Researcher: The target is a putative transcription regulator from Photobacterium. The site is largely helical, with a short loop and part of a strand beside it, and the binder is an antibody Fv.

Target sequence: MVDMTSRYLFDLMQRYRAKMKTAVGAKALNLNAMHIQCIRYINEVGNCTANLIVQGLDRDKSQISLVIRDMAKRGWIELLPNPEDKRSKLIKLTDEGTELLEKVIQEEAVVAQKMKEGLSHEDIETFDRIVLTMQKNLMK

Starting design: VH: QITLKESGPTLVKPTQTLTLTCTVSGFSRPNGFVNWIRQPPGKALEWLGVIGLMGRTYYNAAFMSRLTITKDNSKNQVVLTMNNMDPVDTATYYCARVNLLLAHFGLQYWGQGTLVTVSS VL: DIQMTQSPSSLSASVGDRVTITCKASQDIYRNLAWYQQKPGKAPKLLIYDARTLQTGVPDRFSGSGYGTDFTFTISSLQPEDIATYFCQQVNINSSTFGQGTKLEIK

Modelled complex:
Amino acid sequence: MVDMTSRYLFDLMQRYRAKMKTAVGAKALNLNAMHIQCIRYINEVGNCTANLIVQGLDRDKSQISLVIRDMAKRGWIELLPNPEDKRSKLIKLTDEGTELLEKVIQEEAVVAQKMKEGLSHEDIETFDRIVLTMQKNLMK
Amino acid sequence: QITLKESGPTLVKPTQTLTLTCTVSGFSRPNGFVNWIRQPPGKALEWLGVIGLMGRTYYNAAFMSRLTITKDNSKNQVVLTMNNMDPVDTATYYCARVNLLLAHFGLQYWGQGTLVTVSS
Amino acid sequence: DIQMTQSPSSLSASVGDRVTITCKASQDIYRNLAWYQQKPGKAPKLLIYDARTLQTGVPDRFSGSGYGTDFTFTISSLQPEDIATYFCQQVNINSSTFGQGTKLEIK
């Protein structure tokens, strides 16, 4: 039996992702939430390494490794020798990766505002309260 | 650890140009979303402007004719230039930055501020 | 230009009191509001972002609420170290406006 609440939540996320892909353009090809989280983290953390990303995002190491390799192949990050630990690489955003991050930040605000068109502030507060409660229930 | 520090002159004469530098530490990337804010003694905070990751700037309309914000990625510095200073521009000047890990634009990181006095 | 009107401009209260400060935007800013604490001679410190989310390390006696144009900041039980000036800020990627501040004193 399909739960309509779960279906609506999934459909909303699919529409959000589609809108973000359109807004960011060709750079969004196969871009997912984990790519965005990694790009943000690399931009914010000095002397970033793969291990720091795994710890900072609390994500699976093998998934982070795959995302790092993909971003390097696309030219969004570069891997540099780490003078303090030969077994790891320093990770930095390239100019292309930095431009992508800024575009994502800008378009997130635009898409978020568009989602709220025609809703009252009471509607938004109720929605936010409900979503936060559901998230908390799933963390238990 | 992310830190910001303002540097520059503490005294300028009327009509002179003020140049302040914000040095940002703890990032490995060129800085952006660094804001400049000032506070005249005993008065409210006034937002001056912001520079993005790729160097695009936005200014408070009240100051935009006199403001330029630039950055030097090689030095992790963001520079405020403000022309035609007047005694009413006497204030503590702050640089401040958002935390881009948390999709919001509140200013989590602040410099200690530098008092700039404009007098003859 | 978005104007932020903060009230009261000053407030005196006793330790243990509930303190409320309001901030009104001239147009709908959704939840794009931050609250700051500023002690004399210091830079402002971010307390609350997105109108109601506590910054890491901020005691839970601080809270925020509101959406659209009307926002409230509350200290549930005032402590001596809460003597400061409090500012609201409309936050956006491209622009920002601060309220005029509320000076909080302990009587």

How do the two meet?

Modeller: All structures and outcomes here come from computation, not experiment. H: and L: mark the binder's heavy and light chains, each numbered sequentially, and unprefixed residues belong to the target. CDR-H1 lies against Glu44 to Gly46, and CDR-H2 against the helix around Glu102. CDR-H3 reaches Glu44 and Ile105, while the light chain extends toward His121 and Asp128.

Researcher: What does the first trial, L:Ile93→Leu in CDR-L3, do?

Modeller: Predicted affinity stays about the same. Either side chain rests against Ile105 and Gln106. Hydrogen bonds from H:Gly26 to Gly46 and from H:Arg29 to Thr98 disappear at no evident cost. The starting design remains the current lead.

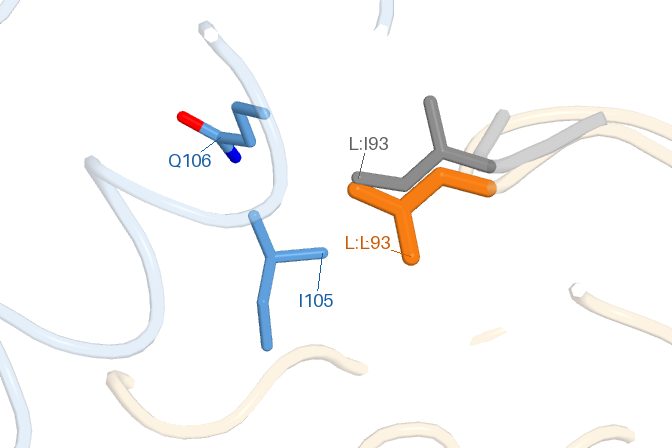
L:Ile93→Leu is shown beside Ile105 and Gln106, with the old side chain gray, the new one orange and target residues blue. The close-ups each come from a single predicted structure, whose polar contacts are dashed; the discussion ignores those that don't recur across predictions.

Researcher: And H:Leu53→Tyr in CDR-H2?

Modeller: Predicted affinity decreases sharply. The leucine lies against Thr98, Leu101 and Glu102, and its backbone hydrogen-bonds to Glu102. Tyrosine may be too bulky here, but the variant has no reliable pose to confirm that.

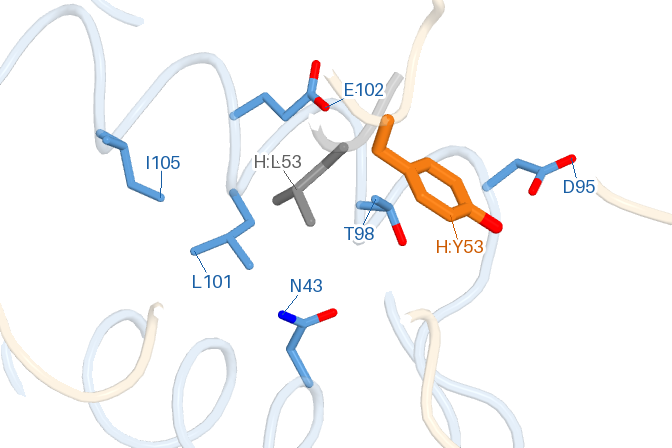
H:Leu53→Tyr is shown near Thr98, Leu101 and Glu102.

Researcher: What about H:Arg29→Leu in CDR-H1?

Modeller: It decreases predicted affinity. Arginine hydrogen-bonds to Thr98 and the backbone of the target's Leu93, whereas leucine only grazes Asn43. The position seems to suit a polar side chain.

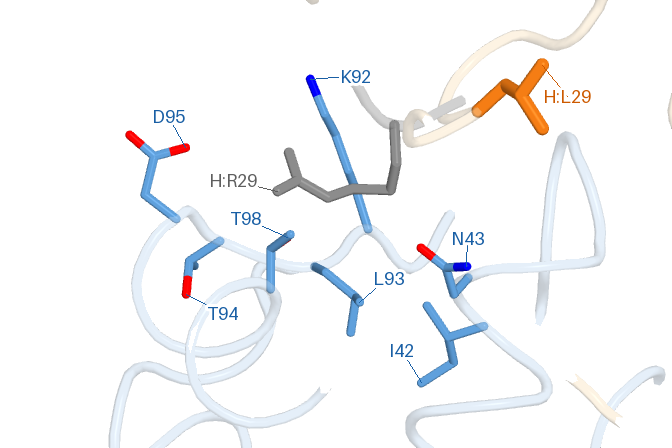
H:Arg29→Leu appears with Asn43, Leu93 and Thr98.

Researcher: How does H:Gly52→Ala + H:Leu53→Gly in CDR-H2 fare?

Modeller: There is a large decrease in predicted affinity. H:Gly52 only brushes Glu102, while H:Leu53 covers part of that helix. Losing the leucine's packing is a plausible cause, but the substitutions come together and the variant cannot be placed with confidence.

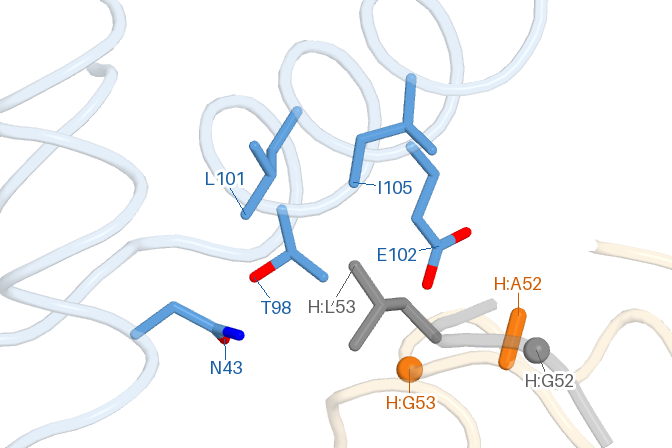
H:Gly52→Ala + H:Leu53→Gly is shown near Thr98, Leu101 and Glu102.

Researcher: What follows from H:Ser28→Arg in CDR-H1?

Modeller: Predicted affinity decreases. Serine hydrogen-bonds to the Val45 backbone and touches Gly46, but arginine lies against Lys92 instead. Its length, or a positive charge beside that lysine, may be unfavorable.

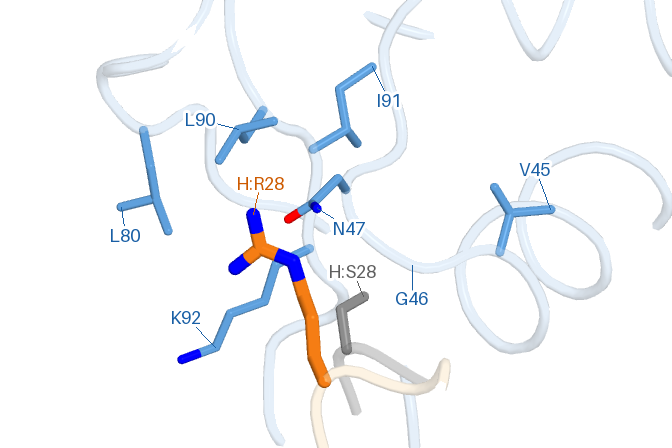
H:Ser28→Arg appears with Val45, Gly46 and Lys92.

Researcher: And H:Ser28→Pro?

Modeller: Predicted affinity is essentially unchanged, so serine stays. Proline rests on Val45 without the serine's hydrogen bond, and the bonds from H:Gly26 to Gly46 and H:Arg29 to Thr98 also go. A compact fit may matter more here than those bonds.

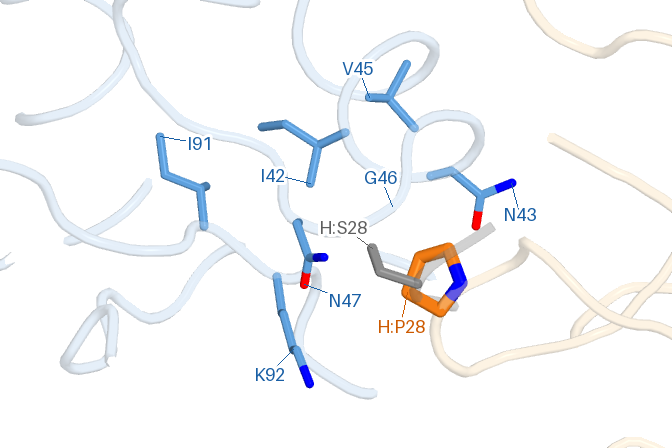
H:Ser28→Pro is shown beside Val45 and Gly46.

Researcher: What does H:Arg29→Asn do?

Modeller: Predicted affinity increases, and this becomes the current lead. The arginine's contacts with Leu93 and Thr98 give way to hydrogen bonds with Asn43, both between backbones and through the side chain. H:Gly26 loses its bond to Gly46. A short amide probably lets the loop settle against Asn43, offering bonds that the similarly sized leucine side chain cannot.

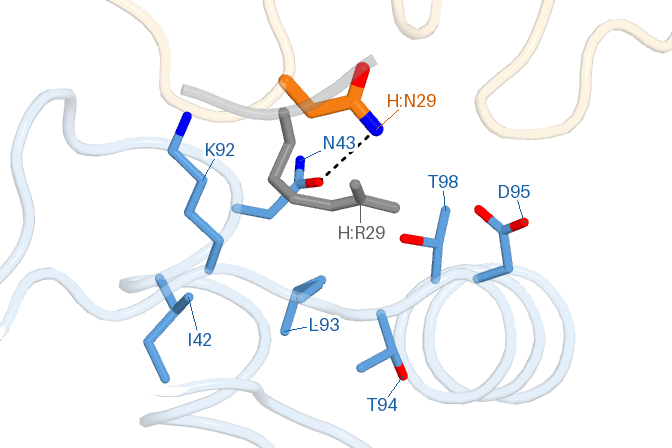
H:Arg29→Asn appears with Asn43, Leu93 and Thr98.

Researcher: What about H:Gly32→Ser + H:Gly106→Ala, in CDR-H1 and CDR-H3?

Modeller: The pair increases predicted affinity, and both are carried forward. Neither glycine has a lasting target contact. The serine adds a hydrogen bond to Asn43, and H:Ser28 gains a backbone bond with Glu44. Alanine makes no stable contact but could influence its loop's shape, so neither substitution can take sole credit.

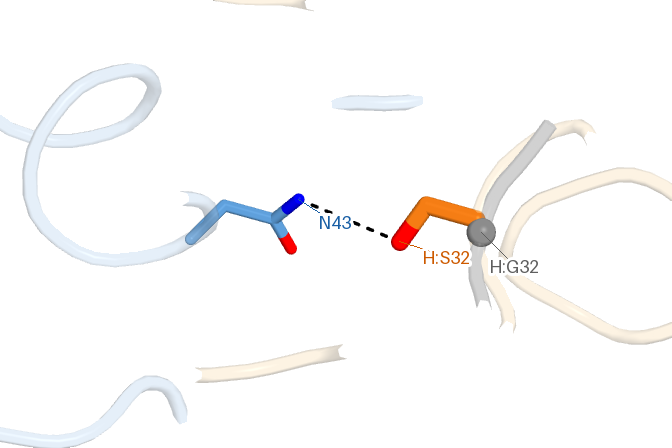
H:Gly32→Ser is shown beside Asn43.

Researcher: And H:Met54→Tyr + L:Asp28→Ser, in CDR-H2 and CDR-L1?

Modeller: Predicted affinity decreases greatly. Tyrosine keeps the methionine's contacts with Glu99 and Glu102, including the backbone hydrogen bond, but loses Thr98. Serine gives up the aspartate's hydrogen bond and packing with His121. Either loss, or both, could be responsible.

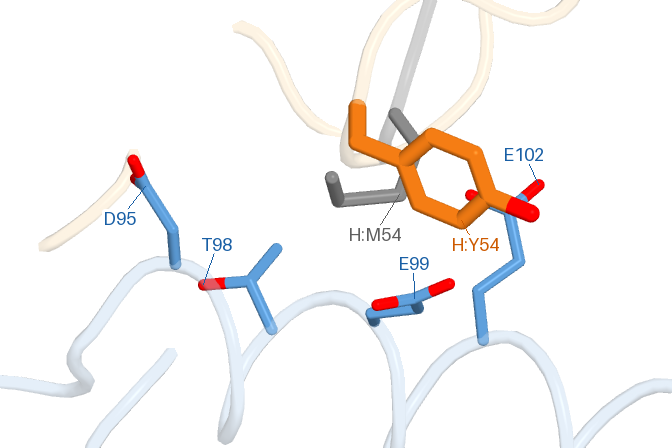
H:Met54→Tyr appears with Thr98, Glu99 and Glu102.

Researcher: How does H:Met54→Ile fare alone?

Modeller: It brings a decrease in predicted affinity. Isoleucine still touches Thr98, Glu99 and Glu102, but the backbone hydrogen bond to Glu102 is gone. A side chain branching near the backbone may fit this helix less easily than flexible methionine.

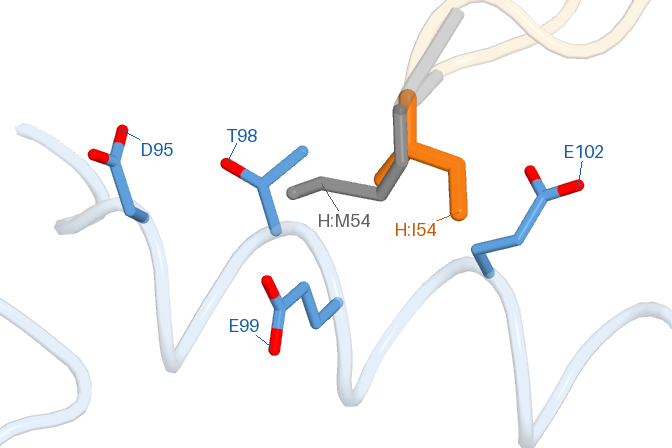
H:Met54→Ile is shown beside Thr98, Glu99 and Glu102.

Researcher: What happens with H:Phe33→Tyr in CDR-H1?

Modeller: Predicted affinity increases, making this the current lead. In the preceding lead, phenylalanine only skims Ile105. Tyrosine sits against Glu102 and Ile105 and hydrogen-bonds to Glu102 and Gln106, although H:Met54 loses its backbone bond to Glu102. A ring with a hydroxyl seems well matched to a nonpolar patch with polar neighbors.

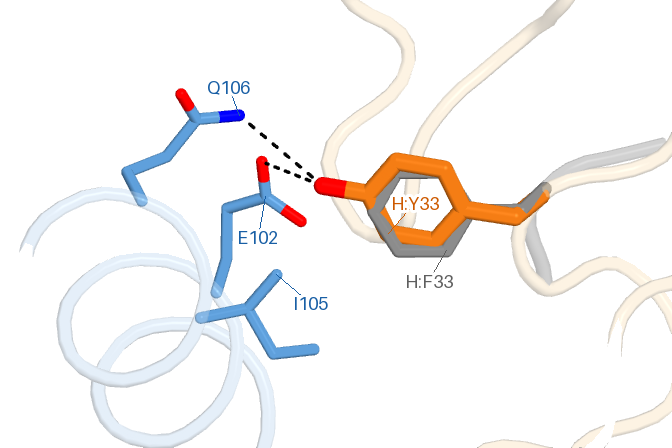
H:Phe33→Tyr appears with Glu102, Ile105 and Gln106.

Researcher: What does L:Ile93→Leu do in this background?

Modeller: Predicted affinity hardly moves, and isoleucine is kept. Leucine touches Ile105 and Gln106 more lightly, and H:Tyr33 loses its bond to Gln106, which suggests that bond is dispensable.

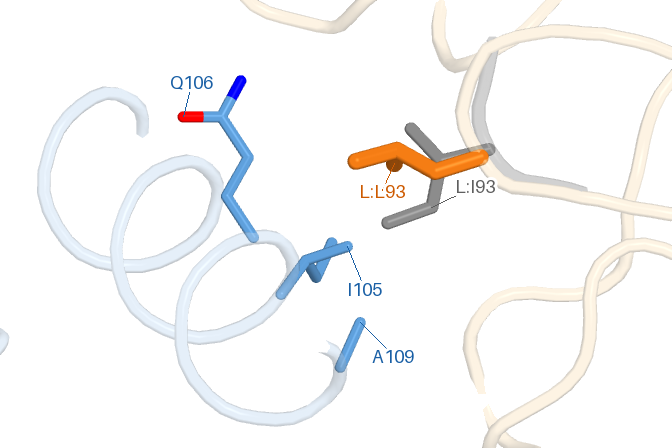
L:Ile93→Leu is shown near Ile105, Gln106 and Ala109.

Researcher: And H:Phe27→Asn in CDR-H1?

Modeller: A steep decrease in predicted affinity follows. Asparagine keeps the contact with Glu44 and adds hydrogen bonds to the backbones of Asn43 and Glu44. However, H:Ser28 loses its packing against Asn43 and its backbone bond with Glu44, and H:Asn29 loses its backbone bond with Asn43. The ring probably supports the loop shape that those neighbors need.

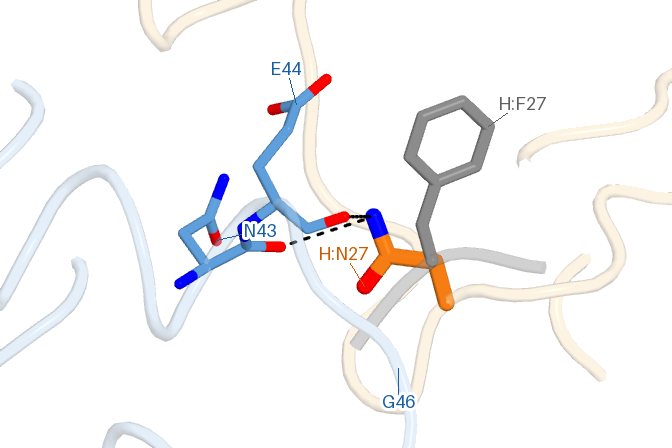
H:Phe27→Asn appears with Asn43, Glu44 and Gly46.

Researcher: What about H:Gly52→Phe + H:Gln108→Ala, in CDR-H2 and CDR-H3?

Modeller: Predicted affinity holds roughly level, and neither is adopted. Phenylalanine makes fuller contact with Glu102 than glycine does, and H:Met54 regains its backbone bond there. Meanwhile H:Tyr33 loses its packing against Glu102 and its bond to Gln106, so gains and losses may cancel. Neither residue at H:108 engages the target consistently.

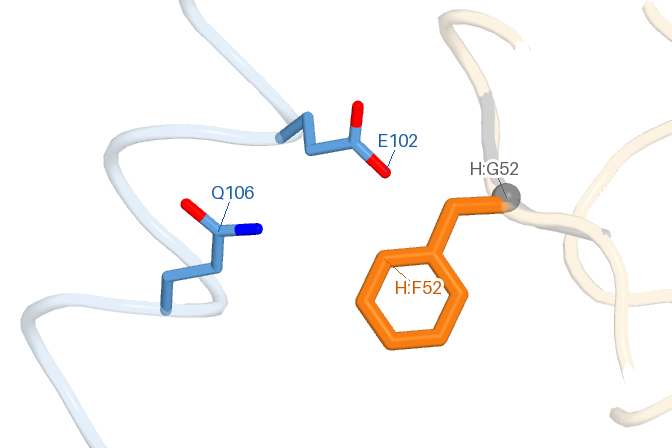
H:Gly52→Phe is shown beside Glu102 and Gln106.

Researcher: How does H:Ser28→Gly + H:Tyr33→Glu in CDR-H1 fare?

Modeller: Predicted affinity decreases by a wide margin. In the current lead, the serine contacts Ile42 to Glu44, and the tyrosine contacts Glu102, Ile105 and Gln106. Glycine might loosen the loop, and glutamate might repel Glu102, but no dependable pose emerges and their effects cannot be separated.

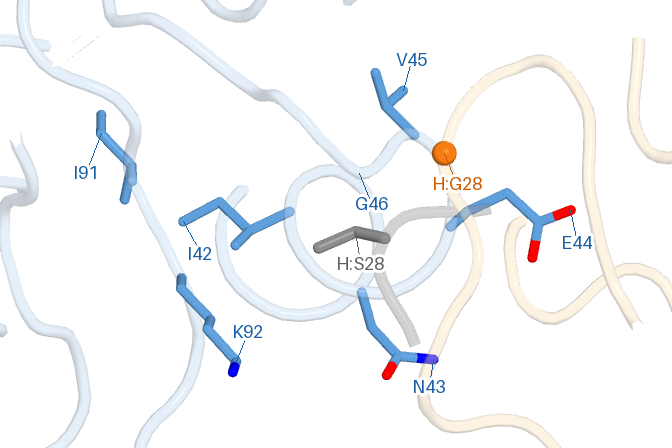
H:Ser28→Gly appears with Ile42, Asn43 and Glu44.

Researcher: And H:Asn29→Leu?

Modeller: This decreases predicted affinity sharply. Asparagine nestles against Asn43 and bonds to it through backbone and side chain. Leucine's placement is uncertain, but its side chain cannot hydrogen-bond, which may explain why it fares poorly in both backgrounds.

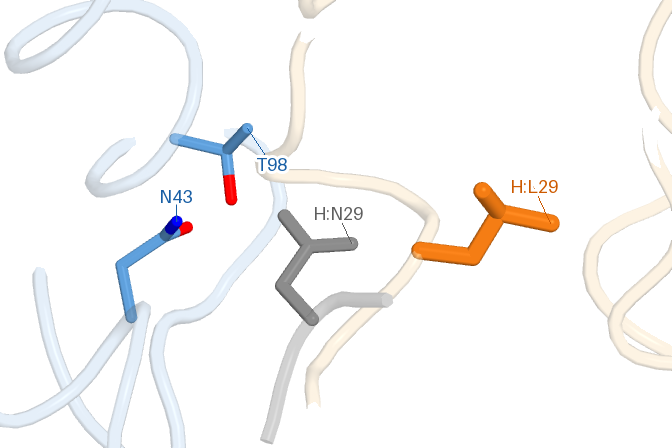
H:Asn29→Leu is laid onto the earlier design's pose, near Asn43 and Thr98.

Researcher: Which design is best overall?

Modeller: The one carrying H:Arg29→Asn + H:Gly32→Ser + H:Phe33→Tyr + H:Gly106→Ala. Its predicted affinity is far above that of the start, and its interface is modelled with moderate confidence.

Final design: VH: QITLKESGPTLVKPTQTLTLTCTVSGFSNPNSYVNWIRQPPGKALEWLGVIGLMGRTYYNAAFMSRLTITKDNSKNQVVLTMNNMDPVDTATYYCARVNLLLAHFALQYWGQGTLVTVSS VL: DIQMTQSPSSLSASVGDRVTITCKASQDIYRNLAWYQQKPGKAPKLLIYDARTLQTGVPDRFSGSGYGTDFTFTISSLQPEDIATYFCQQVNINSSTFGQGTKLEIK

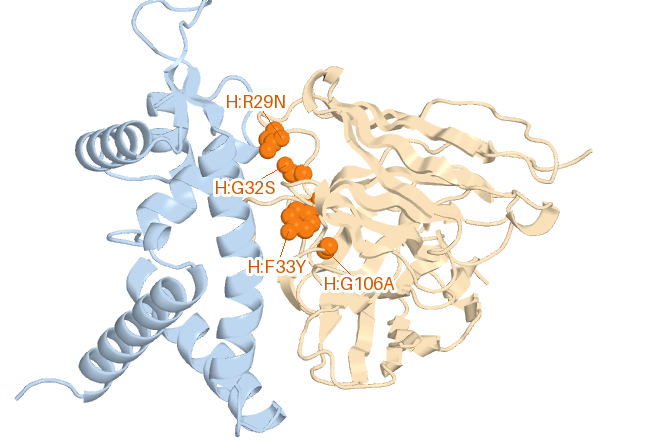
The final complex is shown with the target pale blue, the binder pale orange and side chains that differ from the start as orange spheres.

Researcher: What does this target want from a binder?

Modeller: Around Asn43 and Glu44, the predictions favor a closely fitted CDR-H1, with phenylalanine at H:27, a compact residue at H:28 and asparagine at H:29. Serine at H:32 is favored together with alanine at H:106. Along the helix from Thr98 to Gln106, they favor tyrosine at H:33, leucine at H:53 and methionine at H:54.

Other contacts persist without being varied: H:Arg97 forms a salt bridge with Glu44, and H:Leu100, H:Leu101 and H:Phe105 together cover Tyr41, Glu44 and Ile105. In the light chain, L:Asp28 at His121 may be worth keeping, and L:93 accepts isoleucine or leucine.

The predictions argue against arginine at H:28, leucine at H:29, tyrosine at H:53 and isoleucine at H:54. They also disfavor trading the H:27 ring for new hydrogen bonds at the expense of its neighbors' backbone contacts.